# A nanobody against molybdopterin converting factor subunit 1

The target is molybdopterin converting factor subunit 1 from Gammaproteobacteria: MTNKTKQTQTSASKFSLHLLYFASLADTLGRPSETLTPNKNITSVAELRQYLQQHDSRWASAAQGATILCAVNQTVARDDTPLRNGDEVAFFPPVTGG

The starting nanobody, numbered sequentially along its chain, is: QVQLVESGGGLVQAGGSLRLSCAASGNIRLFYTMGWYRQTPGSQRELVATIEVILGNFAGNTNYVDSVKGRFTISGDNAKNTVYLQMSSLKPEDTAVYYCNLAERSPRPSGDPDYWGQGTQVTVSS

Folding the sequences together gives this model.
């Protein structure tokens, strides 16, 4: 029997993250933002960095060339900061006072 | 709640210069864009210049409408939370009401409004 590929639509929200990119990172990636719907759950900033670098060569290149800082839901974050469905994650270069 | 206080408009001869200022205060998020839009009667507001603000620093990307590139410069003072538009080589077609804008950076479809100043008139005479 040829499979009818009508997969059941999700009955609940899919895991997603809302990513914001600033300054030279946005330029390198060619986009100021994206909604990420990964093929696996991502539970920390460290896992998110690894996922993005593995799935986007521009991200990998940017990470190798410069320090990229992170904030989660308007709070500066560390690599061990946990992530939850729907989180807003901002990535930006180090900034200096004025 | 964010408040924007504009200053610096006025009358200037063609070829002259003006500097607009806009100070932001209130409950401002970590990531936003500030900038200037302008409007003539009967037209929609158009973007003039914007700058990204990252952790309270005017250090992000800038953007300009083509007609002002090379003549206008957007910048900011982190300590005063103030954005400036330095306008040089002014032309009569730059005559408009200039509005300060602060737009929070959010990836979500926005129900959050932008914040706008009351506007300041710039008139460039020939």
């Amino acid at each position: 029997m040829t499979n009818k590929t009508k997969q059941t639509q999700t009955s609940a929200s899919k895991f997603s993250l809302h990513l914001l990119y600033f300054a030279s990172l946005a330029d390198t990636l060619g986009r100021p933002s994206e909604t990420l719907t990964p093929n696996k759950n991502i539970t920390s900033v460290a896992e998110l960095r690894q996922y993005l670098q593995q799935h986007d060569s521009r991200w990998a290149s940017a990470a190798q060339g410069a320090t990229i800082l992170c904030a989660v839901n308007q709070t500066v974050a560390r690599d061990d900061t946990p992530l939850r469905n729907g989180d807003e994650v901002a990535f930006f270069p180090p900034v200096t006072g004025g | 709640q964010v408040q924007l206080v504009e200053s610096g408009g006025g009358l200037v001869q063609a070829g002259g210069s003006l500097r607009l200022s806009c100070a932001a205060s209130g409950n401002i998020r970590l990531f936003y864009t500030m900038g200037w839009y302008r409007q003539t009667p009967g037209s929609q507001r158009e973007l003039v210049a914007t700058i990204e603000v990252i952790l309270g620093n005017f250090a992000g990307n800038t953007n300009y409408v083509d007609s002002v590139k090379g003549r206008f410069t957007i910048s900011g003072d982190n300590a005063k939370n103030t954005v400036y538009l330095q306008m040089s080589s002014l032309k009569p077609e730059d005559t408009a009401v200039y509005y300060c804008n602060l737009a929070e950076r959010s990836p979500r479809p926005s129900g959050d409004p932008d914040y706008w100043g009351q506007g300041t008139q710039v008139t460039v005479s020939s």

All structures and binding effects described here are computed predictions, not experimental measurements.

## CDR1 and the target's Gln74

The first variant changes the binder's arginine 29 to histidine and leucine 30 to phenylalanine, and is expected to hurt binding. Both rings lie against the target's Gln74, as the old side chains did. His29 adds a hydrogen bond to it, but the backbone hydrogen bond from position 30 disappears, possibly a poor exchange. The starting design remains the reference against which variants are judged.

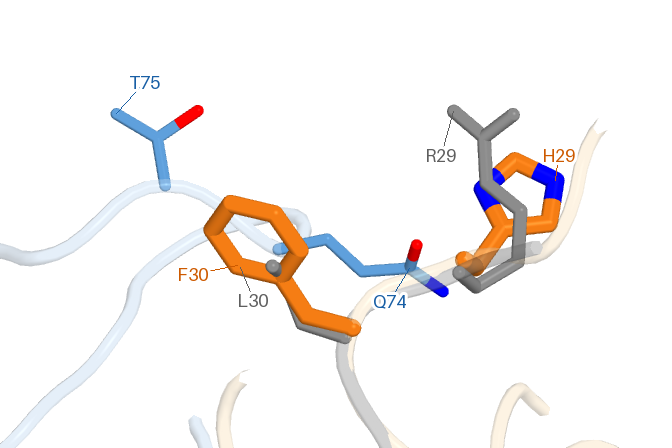
Arginine 29 to histidine and leucine 30 to phenylalanine beside the target's Gln74 and Thr75, with old side chains gray, new ones orange and target residues blue. Here and below, any dashes link polar atoms that lie close in one sampled model; some don't hold up in repeat predictions, and the text doesn't count them.

Changing phenylalanine 31 to tyrosine is expected to help. The phenylalanine rests on the target's Phe22, Ala71, Ala90 and Phe92. Tyrosine keeps Phe22 and Ala90 but trades the others for Leu20, Gln74 and Glu88, while the binder's Leu55 moves against Ala71 and Gln74. A hydroxyl-tipped ring plausibly suits this border between hydrophobic and polar surface. This variant becomes the reference.

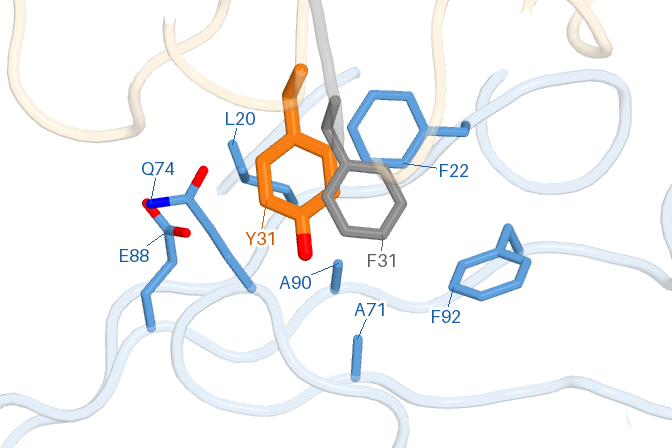
Phenylalanine 31 to tyrosine among the target's Leu20, Phe22, Ala71, Gln74, Glu88, Ala90 and Phe92.

## The loops around the target's Phe22 and Phe92

In CDR3, arginine 105 to lysine with serine 106 to isoleucine is expected to hurt greatly. Arg105 touches the target's Phe22 and hydrogen-bonds to the backbone of Tyr21 and Pro32. Lysine lies along Leu20, Phe22 and Pro32 but keeps only the bond to Tyr21. Ile106, like the serine, merely grazes Leu20, and its branching may strain the loop; the two effects cannot be separated.

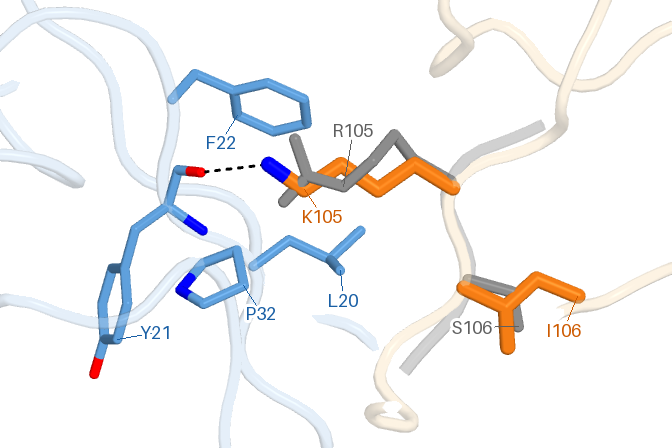
Arginine 105 to lysine and serine 106 to isoleucine near the target's Leu20, Tyr21, Phe22 and Pro32.

Returning tyrosine 31 to phenylalanine while changing leucine 55 to asparagine is also expected to hurt greatly. The ring resumes its earlier contacts. In CDR2, Leu55 covers the target's Ala71, Gln74 and Phe92, whereas Asn55 reaches only Phe92. A polar amide is probably a poor cover for this largely hydrophobic patch.

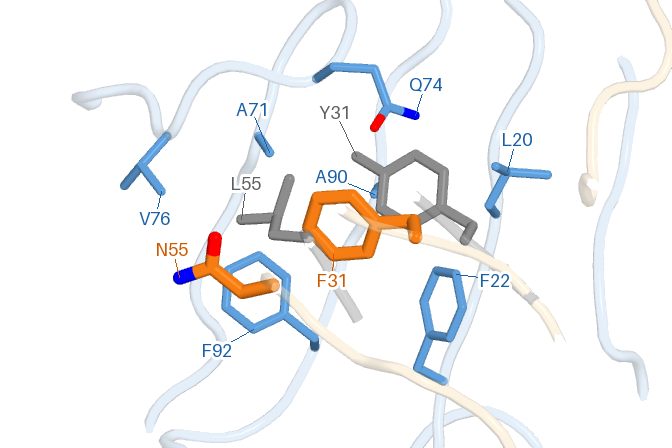
Tyrosine 31 to phenylalanine and leucine 55 to asparagine with the target's Phe22, Ala71, Gln74, Ala90 and Phe92.

The next variant, isoleucine 54 to methionine with arginine 105 to isoleucine, is expected to hurt. Met54 keeps the contacts with the target's Phe22 and Phe92 and adds Ala23, but the binder's Glu52 loses its hydrogen bond to the Ala23 backbone, perhaps crowded by the longer side chain. Ile105 stays on Phe22 without arginine's hydrogen bonds. Either replacement could be responsible.

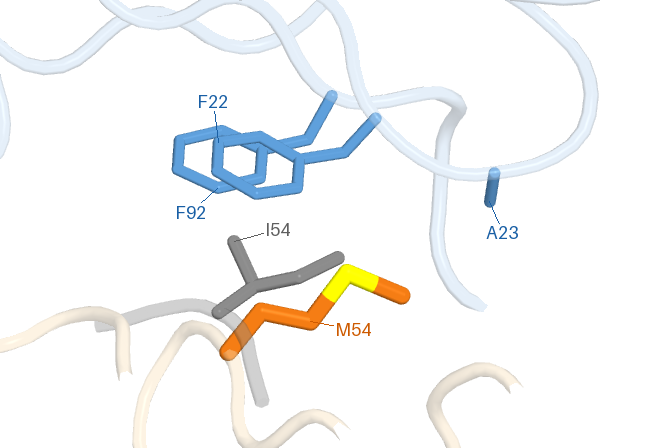
Isoleucine 54 to methionine beside the target's Phe22, Ala23 and Phe92.

## The target's His18 and Glu88

Replacing arginine 29 with phenylalanine and leucine 30 with valine is expected to hurt. In the reference, Arg29 forms a salt bridge with the target's Glu88; phenylalanine cannot, and leans on Gln74 instead. Val30 still touches Gln74 but lacks the backbone hydrogen bond, and the binder's Tyr31 also leaves Gln74. As in the first variant, a looser hold on this glutamine may contribute.

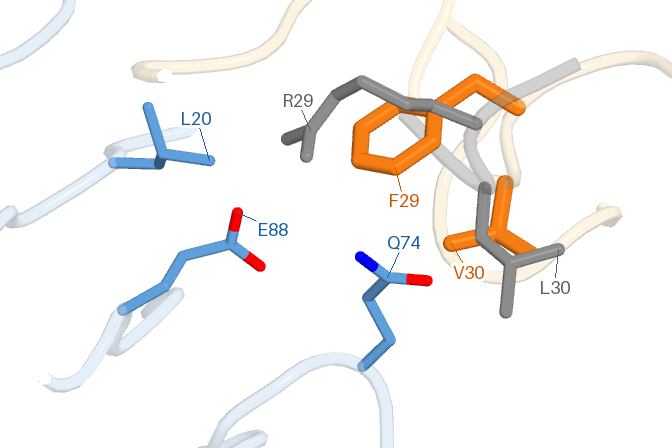
Arginine 29 to phenylalanine and leucine 30 to valine near the target's Leu20, Gln74 and Glu88.

Together, proline 107 to tryptophan and proline 109 to arginine are expected to help. Pro107 touches the target's His18 and Leu20, while Trp107 touches only His18, and position 109 has no lasting contact in either form. The contacts do not explain the gain, although a broad indole can suit a histidine ring and removing prolines may let CDR3 settle differently. Both replacements enter the reference.

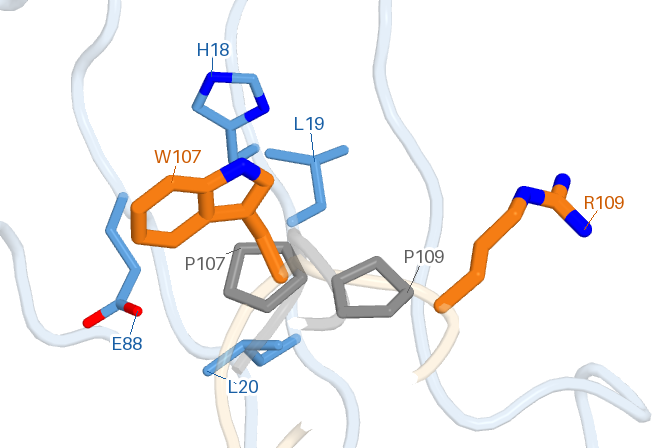
Proline 107 to tryptophan and proline 109 to arginine near the target's His18, Leu19, Leu20 and Glu88.

## From the central patch to the target's C-terminal tail

Leucine 55 to asparagine, now paired with asparagine 57 to isoleucine, is expected to hurt greatly. Asn55 abandons the target's Ala71, Gln74 and Phe92 altogether. Ile57 reaches Val95 and Thr96 in the target's tail, where the asparagine had no stable partner, but this peripheral gain apparently cannot replace the central packing.

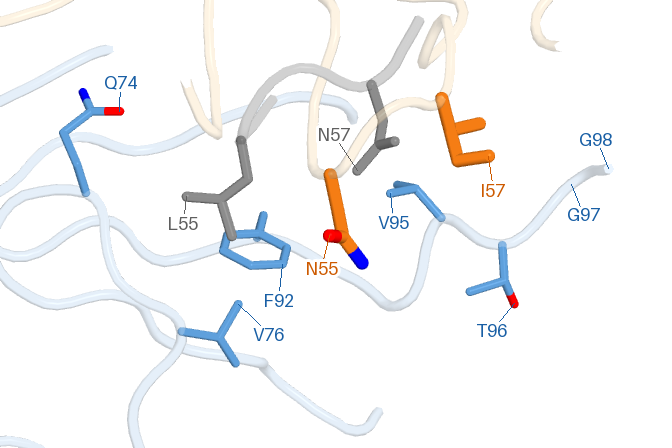
Leucine 55 to asparagine and asparagine 57 to isoleucine with the target's Gln74, Phe92, Val95 and Thr96.

Combining tyrosine 31 to phenylalanine with asparagine 57 to isoleucine is expected to hurt. Ile57 lies along the target's Val95, Thr96 and Gly97. Phe31, however, gives up Leu20, Gln74 and Glu88 for Ala71 and Phe92, and the binder's Leu55 withdraws from Ala71 and Gln74. This reverses the rearrangement that came with tyrosine, a likely source of the cost.

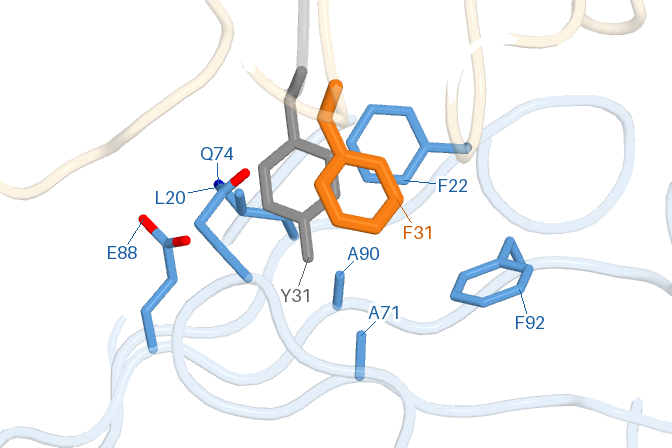
Tyrosine 31 to phenylalanine among the target's Leu20, Phe22, Ala71, Gln74, Glu88, Ala90 and Phe92.

Arginine 29 to proline with aspartate 112 to glycine is expected to make little difference, and the reference stands. Pro29 has no persistent contact, nor does CDR3 position 112 before or after. The salt bridge to the target's Glu88 and the backbone bond from the binder's Leu30 to Gln74 both vanish, while framework Asn61 regains a bond to the target's Ala23 backbone. Neither lost interaction therefore seems indispensable.

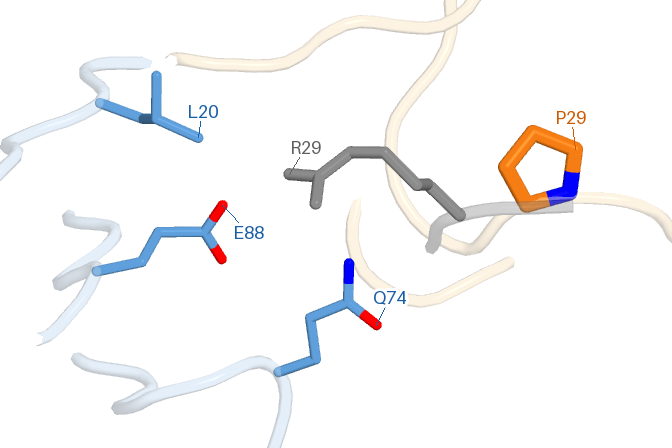
Arginine 29 to proline near the target's Leu20, Gln74 and Glu88.

On its own, leucine 55 to asparagine is expected to hurt greatly. The side chain again loses the target's Ala71, Gln74 and Phe92, and new CDR1 contacts with Gln74 and Val76 do not compensate. This replacement is thus sufficient for a large penalty. The two residues are similar in size, which points to leucine's hydrophobicity as the important property.

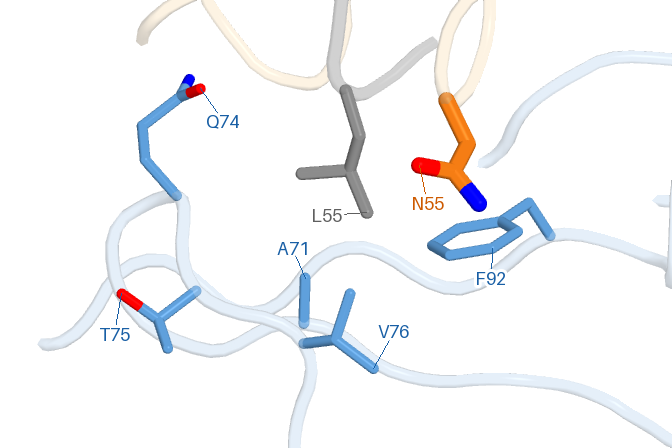
Leucine 55 to asparagine beside the target's Ala71, Gln74, Thr75, Val76 and Phe92.

Changing phenylalanine 58 to leucine and arginine 105 to isoleucine is expected to help. Leu58 meets the target's Val95, where phenylalanine had no lasting contact. Backbone hydrogen bonds also appear between the binder's Ala59 and the target's Thr96, and between the binder's framework Gly76 and the target's Gly98. Ile105 retains Phe22 but gives up Tyr21 and Pro32.

Since Ile105 also appeared in an unfavorable variant, the better-held tail is an attractive explanation, though neither replacement is tested alone. Both are carried into the reference.

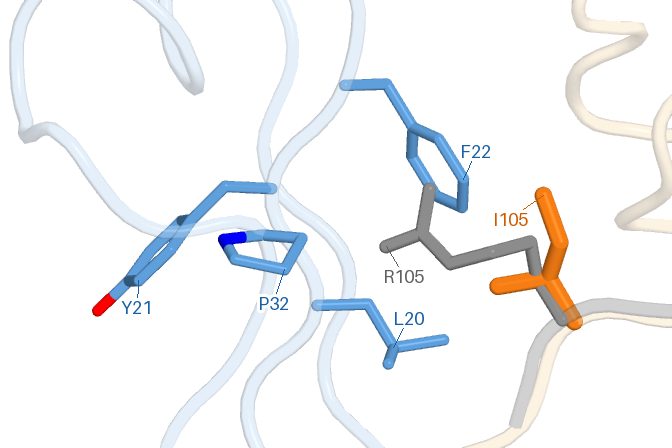
Arginine 105 to isoleucine near the target's Leu20, Tyr21, Phe22 and Pro32.

## CDR2 and its neighboring loops

Arginine 29 to methionine with alanine 59 to tyrosine is expected to hurt. Met29 exchanges the salt bridge to the target's Glu88 for contact with Gln74. Tyr59 loses alanine's backbone bond to Thr96 and contact with Gly98, and only brushes Ala23. The whole binder shifts, suggesting that a large ring does not fit beside the tail.

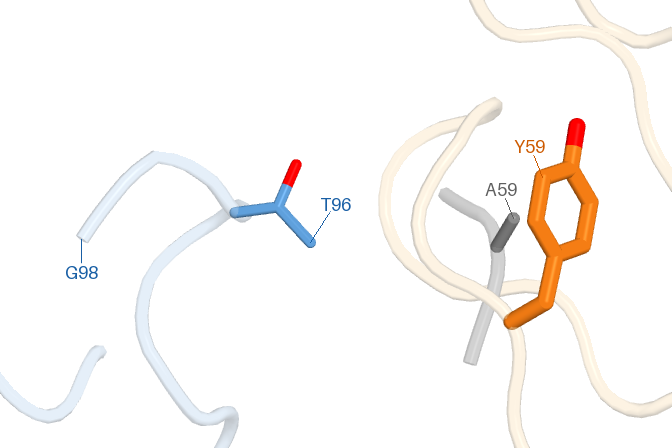
Alanine 59 to tyrosine near the target's Thr96 and Gly98.

The pairing of tyrosine 31 to glutamine and alanine 59 to isoleucine is expected to hurt greatly. Gln31 keeps the target's Phe22 but loses Leu20, Gln74, Glu88 and Ala90. Ile59 preserves alanine's contacts with Thr96 and Gly98, although the binder's Gly76 no longer bonds to Gly98. The missing ring is the likelier cause, since glutamine offers polarity without a broad packing face.

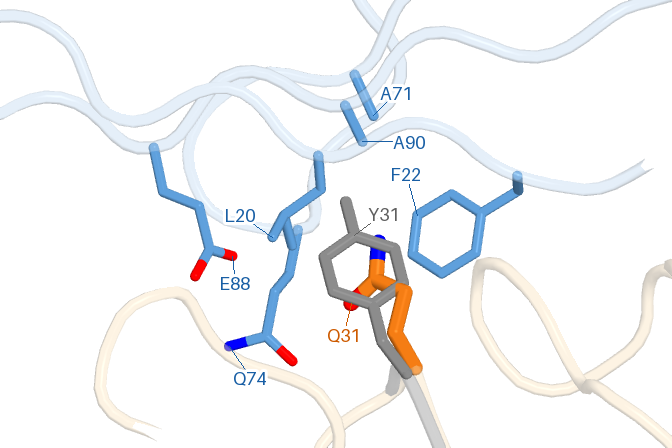
Tyrosine 31 to glutamine among the target's Leu20, Phe22, Ala71, Gln74, Glu88 and Ala90.

Two aromatic replacements, leucine 55 to phenylalanine and leucine 58 to tyrosine, are expected to hurt greatly. Phe55 keeps the target's Phe92 but trades Ala71 and Gln74 for Val76. Tyr58 loses Val95, and the backbone bond from the binder's Ala59 to Thr96 breaks. Shape appears to matter alongside hydrophobicity, with flat rings fitting less well than branched leucines.

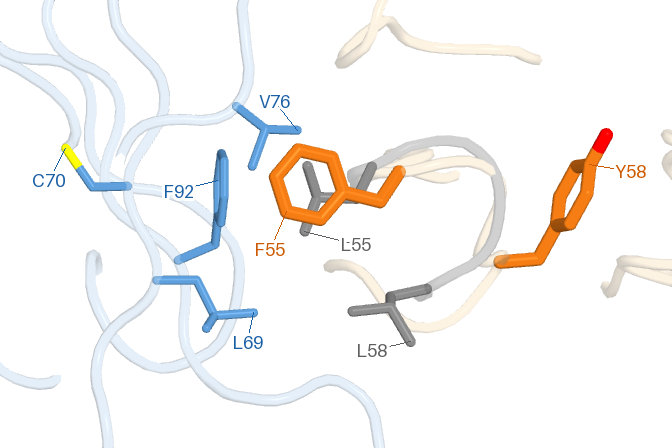
Leucine 55 to phenylalanine and leucine 58 to tyrosine near the target's Leu69, Cys70, Val76 and Phe92, with the old binder laid onto the new pose.

Changing tyrosine 31 to glutamate and glutamate 52 to aspartate is expected to hurt greatly. The variant cannot be placed reliably on the target, so its contacts are unknown. Glu31 would bring negative charge to a partly hydrophobic site beside the target's Glu88, and the shorter Asp52 might not reach the Ala23 backbone as glutamate does. Both explanations are conjecture.

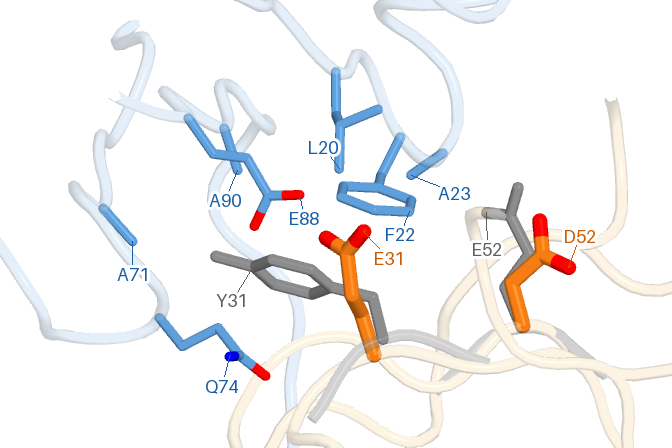
Tyrosine 31 to glutamate and glutamate 52 to aspartate, laid onto the reference pose near the target's Leu20, Phe22, Ala23, Glu88 and Ala90.

Isoleucine 54 to arginine with alanine 59 to valine is likewise expected to hurt greatly. Arg54 keeps the target's Phe92 but loses Phe22, Val59 lets go of Thr96 and Gly98, and the binder's Leu55 leaves Ala71 and Gln74. A charged side chain probably sits poorly against the two phenylalanines, though the lost tail contacts may also count.

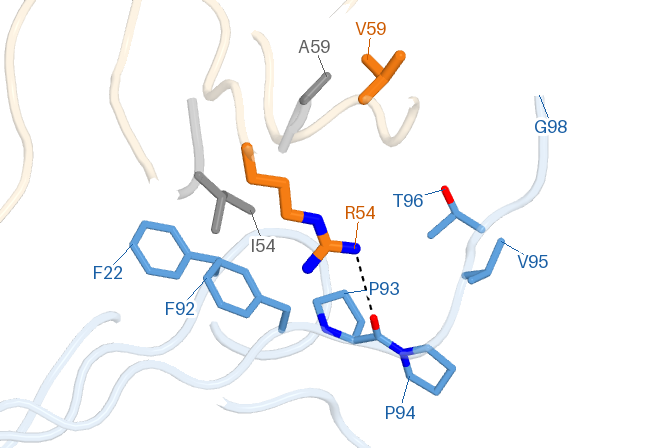
Isoleucine 54 to arginine and alanine 59 to valine near the target's Phe22, Phe92, Val95, Thr96 and Gly98.

## The edges of the interface

Asparagine 57 to glycine with serine 106 to threonine is expected to hurt greatly. Position 57 loses the backbone hydrogen bond it makes to the target's Gly98 in the reference, and the binder's Leu55 slips from Ala71 and Gln74. Thr106, like serine, only skims Leu20 and Glu88. Glycine may loosen CDR2, but both variants with a branched residue at 106 fare badly, so that position is also suspect.

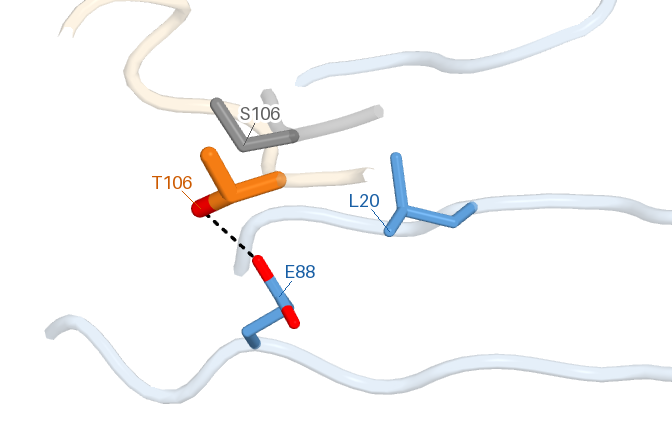
Serine 106 to threonine beside the target's Leu20 and Glu88.

Replacing arginine 29 with asparagine and tryptophan 107 with isoleucine is expected to hurt greatly. Asn29 touches the target's Gln74 instead of pairing with Glu88. Trp107 lies against His18 and Glu88 in the reference; isoleucine keeps His18, adds Leu20 and makes a backbone hydrogen bond to Glu88. Those contacts look reasonable, but the binder's Leu55 loses Ala71 and Gln74, and its Leu58 loses Val95. The cost may therefore arise across the interface, in CDR2.

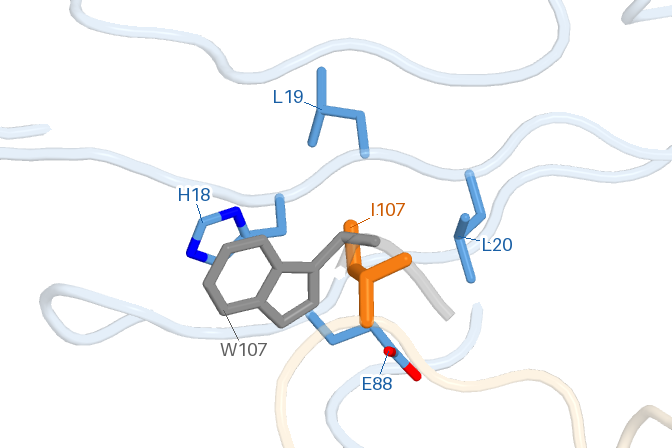
Tryptophan 107 to isoleucine near the target's His18, Leu19, Leu20 and Glu88.

## What the target asks of a binder

The best design is the variant that introduces Leu58 and Ile105, which also carries Tyr31, Trp107 and Arg109. It is predicted to bind far better than the starting nanobody, with a confidently modelled interface.

Its sequence is: QVQLVESGGGLVQAGGSLRLSCAASGNIRLYYTMGWYRQTPGSQRELVATIEVILGNLAGNTNYVDSVKGRFTISGDNAKNTVYLQMSSLKPEDTAVYYCNLAEISWRRSGDPDYWGQGTQVTVSS

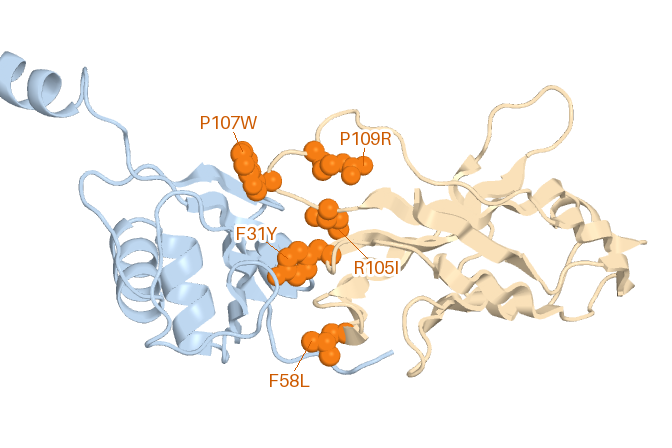
The final complex, with the target pale blue, the binder pale orange and the side chains that differ from the start as orange spheres.

The predictions favor a hydrophobic center on the target's Phe22 and Phe92, covered by the binder's Tyr31, Ile54 and Leu55. The evidence is firmest at 31 and 55, where single replacements favor tyrosine over phenylalanine and leucine over asparagine. Tyrosine spans hydrophobic surface and the polar Gln74 and Glu88, while leucine fills in beside Ala71.

Around this center, the evidence comes from paired replacements and modelled contacts. It favors binder Leu58 against the target's Val95, a small Ala59, and Asn57, with backbone hydrogen bonds holding the target's tail. The binder's Glu52 and Asn61 supply polar groups for the target's Ala23 backbone, and Leu30 meets Gln74. In CDR3, isoleucine at 105 suffices against Phe22, and tryptophan at 107 suits His18. The salt bridge from the binder's Arg29 to Glu88 appears optional.

The predictions argue against losing the ring at binder position 31, placing polar or charged side chains at 54 or 55, adding aromatic bulk at 55, 58 or 59 and, more tentatively, branching at 106. New contacts at the rim generally fail to pay for disturbing the center.